# Reading an antibody interface on a bacterial nitrite reductase: what helps, what hurts

The residue to notice first is a phenylalanine in a loop, with glycine before it and histidine after. The rest of the site is mostly helical, mixing greasy side chains with a few charged ones. The target is a bacterial ammonia-forming cytochrome nitrite reductase, possibly just one domain of it.

Target sequence: MAGGRTEGSRGGHPAPDLELRNRALDELVALIHDLAASRTGGRSDEALAGARALQRKAQFMVDFVEAENSMGFHAPQEAARILGEAIDYARQGQLALRGELSPRP

That phenylalanine is Phe73. Nearby helices supply Phe60, Phe64 and Met71, plus Asp63, Glu68, Glu78 and Arg81.

The binder is an antibody Fv, with heavy chain HC and light chain LC, each numbered sequentially.

Starting design: VH: QVQLVQSGAEVKKPGSSVKVSCKASGGIPRPVVWIWVRQAPGQGLEWMGRILEPFGIANYAQKFQGRVTITADKSTTTAYMELSSLRSEDTAVYYCARFSHGRGGKPTLDWGQGTLVTVSS VL: DIQMTQSPSTLSASVGDRVTITCRASQSVSDSLAWYQQKPGKAPKLLIYKASNLHSGVPSRFSGSGSGTEFTLTISSLQPDDFATYYCQQGYQLPYTFGQGTKLEIK

Predicted starting complex, target first:
């Protein structure tokens, strides 16, 4: 189920968690598309390295939350914090690509 | 499946620190979570904390906050738990566990053999 | 922290018996509950996750049920290999606390 709509569970607040997860996925998809466009536009692998690292971090955090939910381990406050960080990483990656040739370290 | 091998038993004095290692063998897909649990003699299981590899994001039970540090080294597939300011009530068997998932696959949870840490004056 | 309370603390039973162990959470944990088996000198073994899902390799005589604050682990026909200590653990809110354990002894 790539793109990741998940059935809500009973006994929690699935709509807020699902909404935040979907927002994180939307930002991640946007970053992936921006990376593809920048590569087609001739950007070097070195110029894209920072944004790619941010994309990998955001993807890991989304995957982790989904894995814990599948096992029934989902601290709602911690999941929200992790998903917020995923959104932030994805947005930082998008901003880094707009700054083009401004490598982070 | 995956074997987790922990470092050997230790005898420590109050006020000192201990660092227990936990090494995984048999390559594992990411992402990975390392978990530490302890068990005092004759007592139940106590969750200490976890770390999300590779980001180094750790969460600790409040009881251990400030005394415990959990780290992981991706290159050696080894996790560490360091507990400082040891007291006699820290005498316990310390277990590591490793939680991983594949795409759409069932979760796996593997355990180390345990490490006895004895704190005595 | 969410307190997990198991009952009974000790249970004596015979091979072939149906046994039930309960776990009560101090607040709702939805279905975020795992059950473990531990034998002396050994690491815990996962039996049940998400309240009712049987972990891979666990015999079908084990089952879990419940949600919210009340959970049960049932062994439908006790075997000699089942004498051990059992723990519940909630996975809803950090820290992921364990129950105090139930020792299942041979009668």
């Amino acid at each position: 189920m790539a793109g990741g709509r998940t059935e809500g569970s009973r006994g929690g607040h699935p709509a807020p968690d699902l909404e935040l997860r979907n927002r994180a996925l939307d930002e991640l998809v946007a970053l992936i598309h921006d990376l593809a466009a920048s590569r087609t536009g001739g950007r070097s692998d070195e110029a894209l390295a920072g944004a790619r690292a941010l994309q990998r971090k955001a993807q890991f955090m989304v995957d982790f939350v989904e894995a814990e939910n599948s096992m029934g381990f989902h601290a709602p406050q911690e999941a929200a914090r992790i998903l917020g960080e995923a959104i932030d990483y994805a947005r930082q990656g998008q901003l880094a690509l707009r700054g083009e040739l401004s490598p982070r370290p | 499946q995956v074997q987790l091998v922990q470092s050997g038993a230790e005898v420590k004095k109050p006020g000192s620190s201990v660092k227990v290692s936990c090494k995984a063998s048999g390559g594992i897909p990411r992402p990975v979570v390392w978990i530490w649990v302890r068990q005092a003699p004759g007592q139940g299981l106590e969750w200490m904390g976890r770390i999300l590899e590779p980001f180094g994001i750790a969460n600790y039970a409040q009881k251990f906050q400030g005394r415990v540090t959990i780290t992981a080294d991706k290159s050696t597939t080894t996790a560490y738990m360091e507990l400082s300011s040891l007291r006699s009530e820290d005498t316990a068997v310390y277990y590591c566990a490793r939680f991983s998932h594949g795409r759409g696959g069932k979760p796996t949870l593997d355990w180390g053999q345990g490490t006895l840490v004895t704190v005595s004056s | 922290d969410i307190q997990m309370t198991q009952s009974p603390s000790t249970l004596s039973a015979s091979v072939g018996d149906r046994v039930t162990i309960t776990c009560r959470a101090s607040q709702s944990v939805s279905d975020s509950l795992a059950w473990y088996q531990q034998k002396p000198g050994k690491a815990p073994k996962l039996l049940i996750y998400k309240a009712s899902n049987l972990h891979s390799g666990v015999p079908s005589r084990f089952s879990g049920s419940g949600s919210g604050t009340e959970f049960t682990l049932t062994i439908s026909s006790l075997q000699p290999d089942d004498f051990a200590t059992y723990y519940c653990q909630q996975g809803y809110q950090l820290p992921y606390t364990f129950g105090q354990g139930t020792k299942l002894e041979i009668k």

The structures and the binding outcomes below are computational predictions, not experimental measurements. The starting design has no reliably placed pose, so its contacts can't be read. Each candidate below is compared with the running best.

## HC p.Phe99Asn with LC p.Tyr96Arg

This candidate combines a substitution in CDR-H3 with one in CDR-L3, and it ranks worse than the starting design. Asparagine swaps an aromatic ring for a small polar group, while arginine brings a positive charge. Neither version is placed reliably against the target, so the contacts don't explain the drop or divide the blame. The start remains the running best.

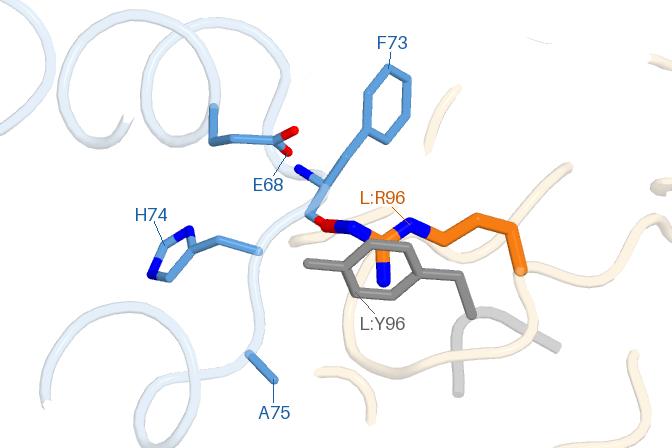
Close-up of LC p.Tyr96Arg, old side chain gray, new one orange, and target residues Glu68, Phe73, His74 and Ala75 blue. Throughout, dashed lines are the polar contacts of just the one model drawn; the text follows the consensus of the predictions, so the two can differ.

## HC p.Asn59Tyr with LC p.Tyr96Gly

Here CDR-H2 gains a ring and CDR-L3 loses one. The pair is predicted to bind more weakly. Again there is no dependable pose before or after, so no contact can be held responsible, and the two substitutions can't be separated. The start stays in place.

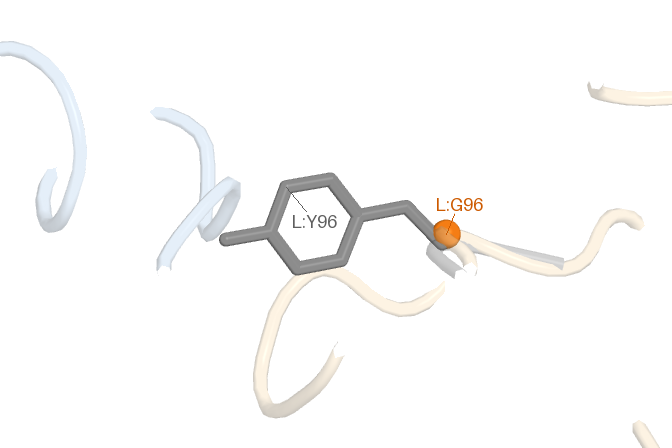
Close-up of LC p.Tyr96Gly, with the old binder laid onto the new pose and no target residue close enough to draw.

## HC p.Pro31Phe

This single substitution in CDR-H1 is expected to enhance affinity by a large margin. Proline 31 had no readable contacts; Phe31 now lies against the target's Phe60, Asp63, Phe64 and Ala67. A likely reason is that a large aromatic side chain suits this mostly hydrophobic helical patch. Phe31 is carried forward in the new running best, whose interface can now be read.

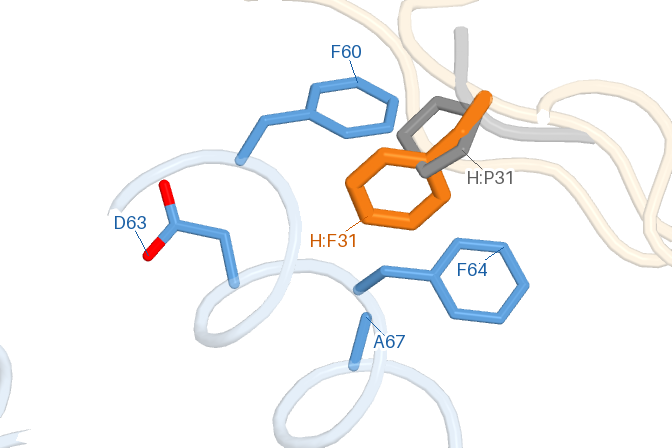
Close-up of HC p.Pro31Phe, with the old binder laid onto the new pose, beside target Phe60, Asp63, Phe64 and Ala67.

## HC p.Phe99Leu with LC p.Tyr49Trp

This candidate changes CDR-H3 and a light-chain framework position, and is predicted to destabilize the complex severely. In the running best, HC Phe99 touches the target's Ala67, Glu68 and Met71, and LC Tyr49 also rests on Met71. With both replaced, the model no longer settles on a pose. Leucine lacks the ring and tryptophan is bulkier than tyrosine, but the pair doesn't show which matters. The running best is unchanged.

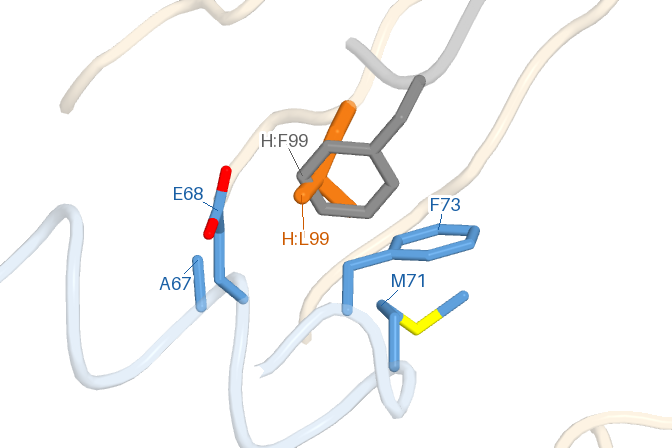
Close-up of HC p.Phe99Leu, with target Ala67, Glu68, Met71 and Phe73.

## HC p.Phe31Ile with LC p.Gln93Ser

Together, these CDR-H1 and CDR-L3 substitutions rank worse. Ile31 keeps Asp63 and Phe64 but loses Phe60 and Ala67, perhaps because it offers less surface than phenylalanine. Nearby, HC Arg30 loses Asp63, and HC Pro54 and Phe55 lose Phe64. LC position 93 makes only marginal contact either way, shifting from His74 to Ala75. New contacts from LC Tyr92 to Ala75 and Pro76 don't offset the predicted loss. Phe31 and Gln93 stay.

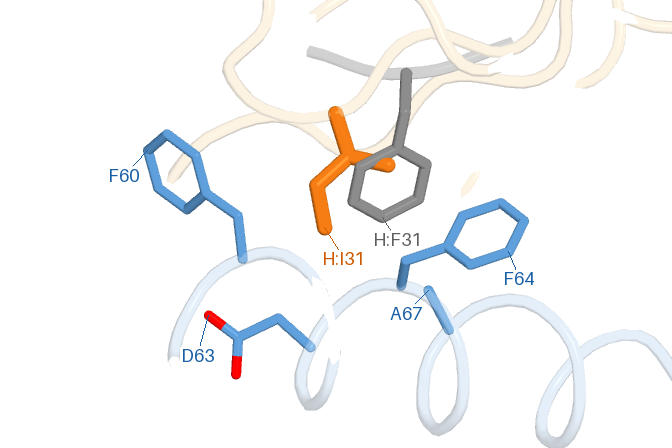
Close-up of HC p.Phe31Ile, with target Phe60, Asp63, Phe64 and Ala67.

## HC p.Pro54Tyr with HC p.Pro107Tyr

Two prolines, in CDR-H2 and CDR-H3, become tyrosines, and the candidate is predicted to be neutral. Tyr54 keeps Phe60 but gives up Phe64. Tyr107 keeps Met71 and adds Ala67 and Ser70, as its larger side chain might allow. The gain and loss may cancel, though the pair can't prove it. Both prolines remain in the running best.

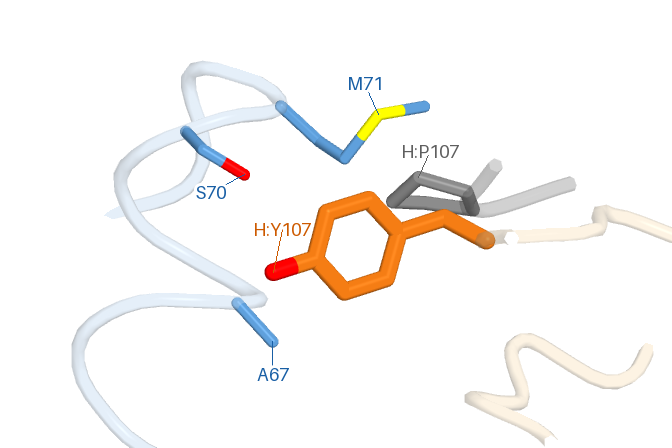
Close-up of HC p.Pro107Tyr, with target Ala67, Ser70 and Met71.

## HC p.Asn59Arg

This lone CDR-H2 substitution is expected to reduce affinity. Asn59 hydrogen-bonds to the target's Glu78. Arg59 forms a salt bridge with Glu78 instead, but also brings its positive charge close to the target's Arg81, and that repulsion may offset the attraction. HC Arg50 gains a salt bridge with Glu78 too, while Pro54 and Phe55 lose Phe64, and Phe55 also loses Met61. Asn59 is retained.

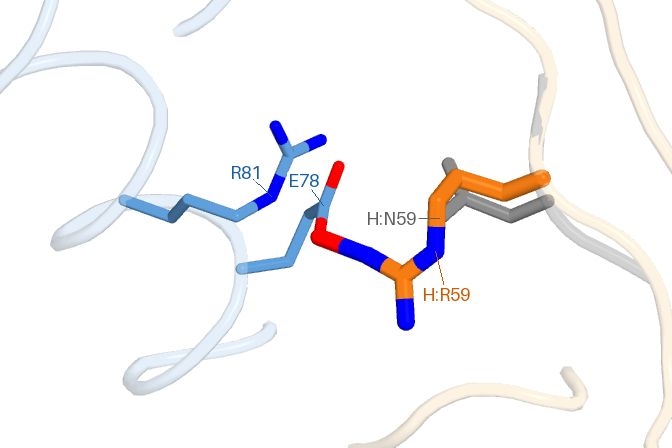
Close-up of HC p.Asn59Arg, with the old binder laid onto the new pose, beside target Glu78 and Arg81.

## HC p.Pro54Phe with LC p.Tyr49Trp

This pairing of CDR-H2 and framework substitutions is predicted to be strongly deleterious. Pro54 sits on Phe60 and Phe64, and LC Tyr49 on Met71; after the change, neither replacement has a reliable placement. An aromatic residue at 54 was tolerated as tyrosine in an earlier pair, so bulk there isn't an obvious culprit, but the contacts don't settle the matter. Pro54 and Tyr49 stay.

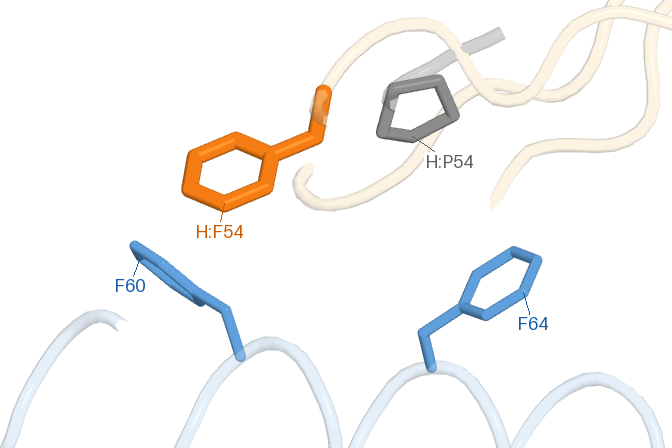
Close-up of HC p.Pro54Phe, with target Phe60 and Phe64.

## LC p.Tyr92Val with LC p.Tyr96Ile

Both substitutions remove tyrosines from CDR-L3, and the candidate ranks worse. Position 92 changes little, staying at the margins of Gly72, His74 and Pro76. Tyr96 has more to lose: it lies on Phe73 and His74 and its side chain hydrogen-bonds to the backbone of His74. Ile96 holds no lasting target contact, and isoleucine can't make a side-chain hydrogen bond. LC Ser32 also loses its hydrogen bonds to Gly72 and His74. That points toward position 96 without isolating it. Both tyrosines are kept.

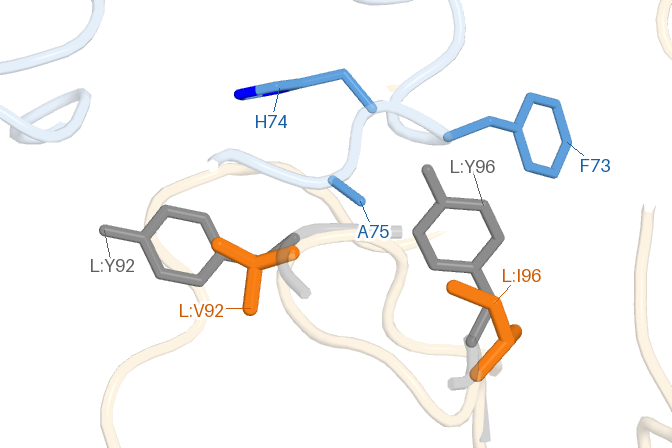
Close-up of LC p.Tyr92Val and LC p.Tyr96Ile, with target Phe73, His74 and Ala75.

## HC p.Phe99Gly

With this CDR-H3 substitution alone, the complex is predicted to be far less stable. Phe99 covers Ala67, Glu68 and Met71; glycine has no side chain to replace it, and the reliable pose disappears. The inference is that this part of the interface needs substantial hydrophobic surface from HC 99. Phe99 stays.

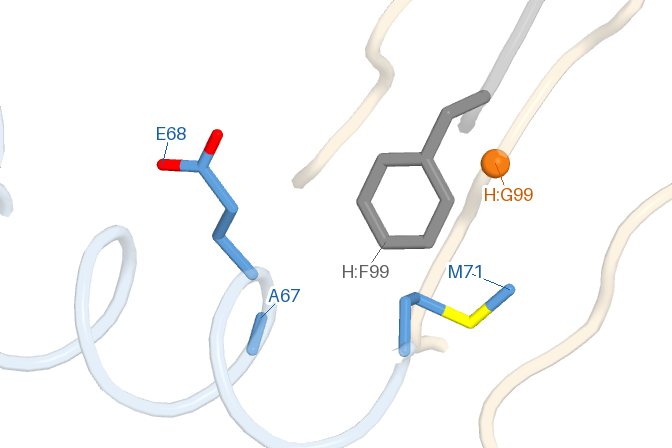
Close-up of HC p.Phe99Gly, with target Ala67, Glu68 and Met71.

## HC p.Phe31Asn

Asparagine at this CDR-H1 position is predicted to bind much more weakly. Phe31's contacts with Phe60, Asp63, Phe64 and Ala67 can no longer be read because the pose isn't dependable. A small polar side chain probably offers too little to the surrounding phenylalanines. Phe31 is retained.

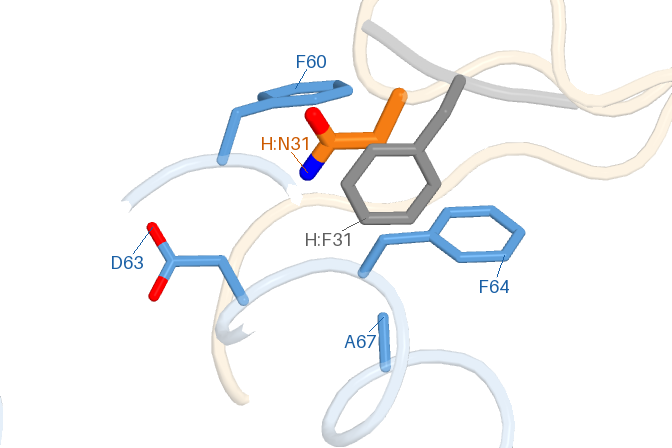
Close-up of HC p.Phe31Asn, with target Phe60, Asp63, Phe64 and Ala67.

## HC p.Phe55Leu with HC p.Ile57Pro

These two CDR-H2 substitutions together are predicted to be deleterious. Phe55 spans Phe60, Met61, Phe64 and Ile82, whereas Leu55 keeps only Met61, plausibly because it is smaller and lacks the ring. Pro57 moves from a glancing contact with Glu78 to a firmer one with Arg81. Neighbours suffer too: Arg30 loses Asp63, Pro54 loses Phe64 and Asn59 loses Glu78. The shares of the two substitutions remain unknown. Phe55 and Ile57 stay.

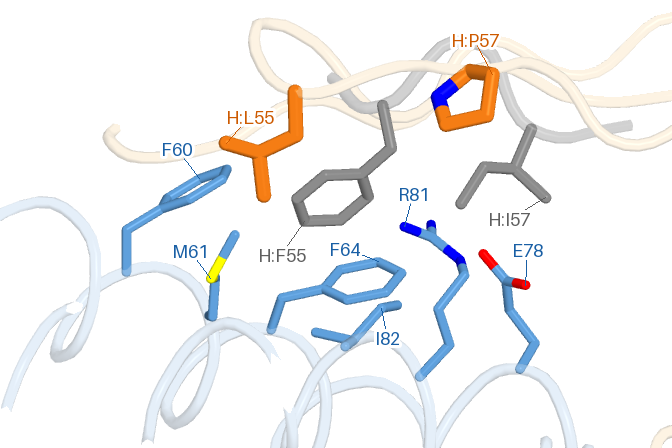
Close-up of HC p.Phe55Leu and HC p.Ile57Pro, with target Phe60, Met61, Phe64, Glu78, Arg81 and Ile82.

## HC p.Phe31Leu with LC p.Tyr96Ser

This candidate trims an aromatic side chain on each chain, and ranks far worse. Phe31's helical contacts and Tyr96's contacts with Phe73 and His74 both give way to a pose that can't be trusted. Leucine stays hydrophobic without the ring; serine is small and polar. Nothing here separates the two effects. The running best keeps both aromatics.

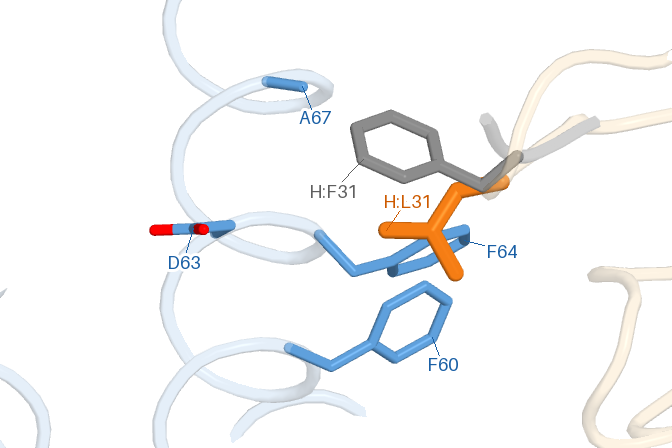
Close-up of HC p.Phe31Leu, with the variant laid onto the earlier design's pose, beside target Phe60, Asp63, Phe64 and Ala67.

## HC p.Phe99Tyr with HC p.His101Ser

In CDR-H3, this pair is expected to reduce affinity sharply. Tyrosine preserves the ring at 99 but adds a hydroxyl, which may be unwelcome near Ala67 and Met71. His101 touches Ala67 only lightly, and serine is smaller. With no reliable pose afterwards, the loss can't be assigned to either substitution. Phe99 and His101 remain.

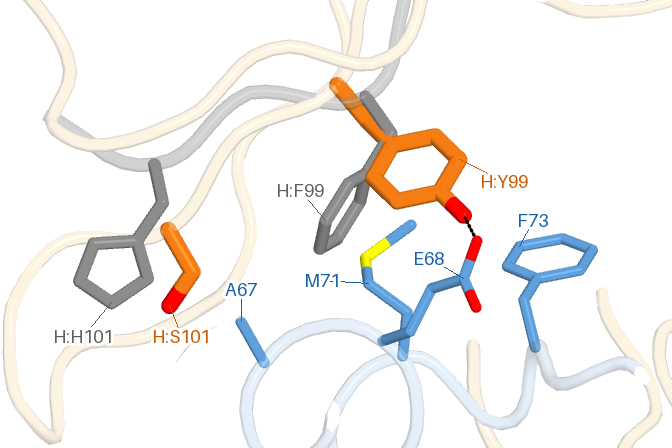
Close-up of HC p.Phe99Tyr and HC p.His101Ser, with target Ala67, Glu68, Met71 and Phe73.

## HC p.Phe31Leu

Tested alone, leucine in CDR-H1 is still predicted to bind more weakly, though the drop is not a large one. Leu31 retains Phe60, Asp63 and Phe64 but loses Ala67, and HC Pro54 and Phe55 both lose Phe64. Leucine seems to supply the right greasiness but not the full aromatic surface. Phe31 stays.

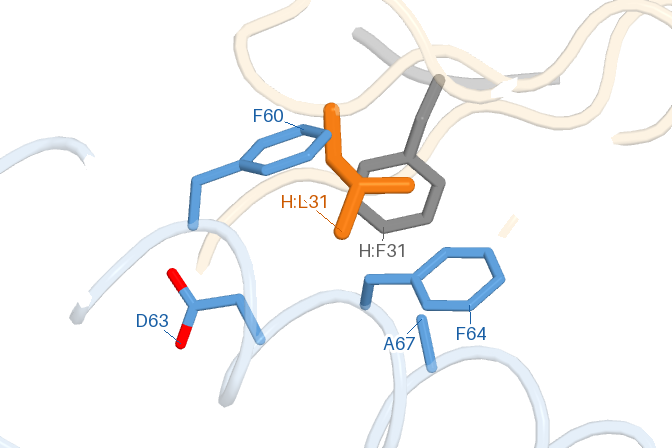
Close-up of HC p.Phe31Leu, with target Phe60, Asp63, Phe64 and Ala67.

## HC p.Ile57Thr with LC p.Gly91Thr

This pair, in CDR-H2 and CDR-L3, is predicted to be beneficial. Thr57 still only grazes Glu78. LC Thr91 keeps the backbone-to-backbone hydrogen bond with His74, while its new side chain reaches Phe73 and hydrogen-bonds to the backbone of Gly72. Gaining a side chain where glycine had none may help, although LC Ser32 loses its hydrogen bond to His74. Credit stays shared, and both threonines enter the new running best.

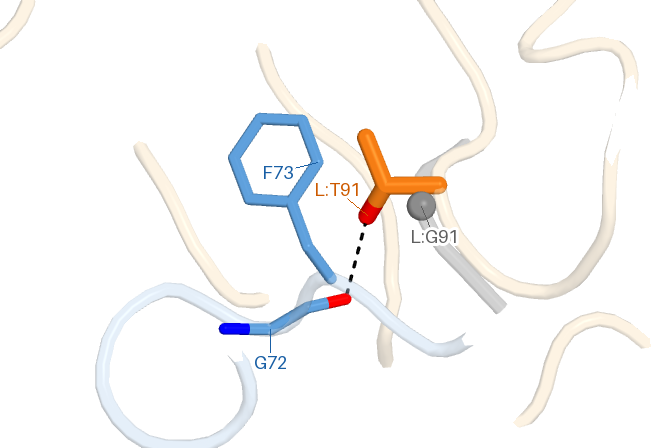
Close-up of LC p.Gly91Thr, with target Gly72 and Phe73.

## LC p.Ser30Met with LC p.Thr91Met

These CDR-L1 and CDR-L3 substitutions are together predicted to stabilize the complex further. Ser30 had no lasting contact; Met30 reaches His13 and Pro14. Met91 gives up Thr91's side-chain hydrogen bond but lies on Gly72 and Phe73, keeping the backbone bond to His74. HC Ile35 and Phe99 also gain Phe73. More hydrophobic surface is a reasonable explanation, but the methionines aren't tested separately. Both are carried forward.

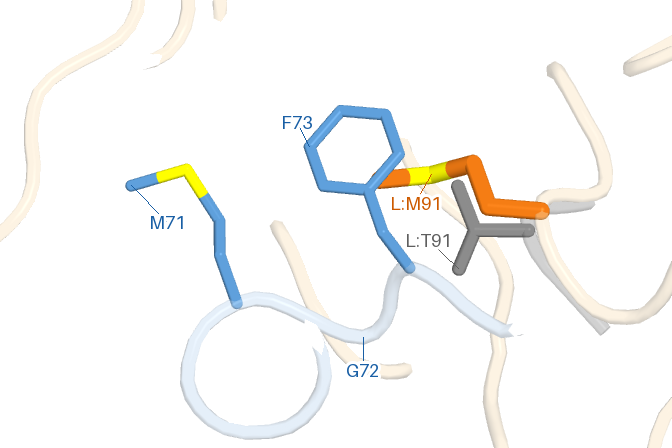
Close-up of LC p.Thr91Met, with target Met71, Gly72 and Phe73.

## The overall best

The last candidate is the overall best, predicted to rank far better than the start. It carries HC Phe31 and Thr57 with LC Met30 and Met91.

Final design: VH: QVQLVQSGAEVKKPGSSVKVSCKASGGIPRFVVWIWVRQAPGQGLEWMGRILEPFGTANYAQKFQGRVTITADKSTTTAYMELSSLRSEDTAVYYCARFSHGRGGKPTLDWGQGTLVTVSS VL: DIQMTQSPSTLSASVGDRVTITCRASQSVMDSLAWYQQKPGKAPKLLIYKASNLHSGVPSRFSGSGSGTEFTLTISSLQPDDFATYYCQQMYQLPYTFGQGTKLEIK

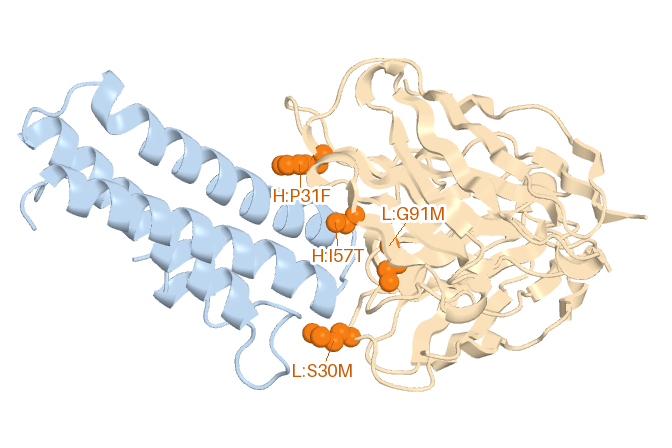
The whole final complex, target pale blue and binder pale orange, with side chains that differ from the start as orange spheres.

## What this target wants from a binder

The predictions favor a large aromatic residue at HC 31, against Phe60, Asp63, Phe64 and Ala67. Phenylalanine ranks above every alternative tried; leucine alone costs less than asparagine. HC 99 also favors phenylalanine, now touching Phe73 as well as Ala67, Glu68 and Met71. Glycine there is predicted to be clearly poor, while the other replacements were tested only in pairs.

HC Phe55 looks worth keeping for its broad hydrophobic contact, though its leucine test was paired. At HC 59, avoid arginine: pairing with Glu78 doesn't make up for the whole change, which includes a positive charge near Arg81. In the final model, HC Arg30 and Arg50 are better matched, forming salt bridges with Asp63 and Glu68.

Around the Phe73 loop, the predictions favor LC Tyr96, which combines an aromatic surface with a hydrogen bond to the backbone of His74. Every replacement ranks worse, but always with a partner substitution. At LC 91, threonine and then methionine accompany gains, and methionine at LC 30 adds contact with His13 and Pro14; their separate contributions are unknown. Treat tryptophan at LC 49 with caution, since both pairs containing it do badly.

In short, the model favors aromatic and hydrophobic side chains over the helices and Phe73, with charge placed opposite charge, and it penalizes small or polar replacements at the central phenylalanines.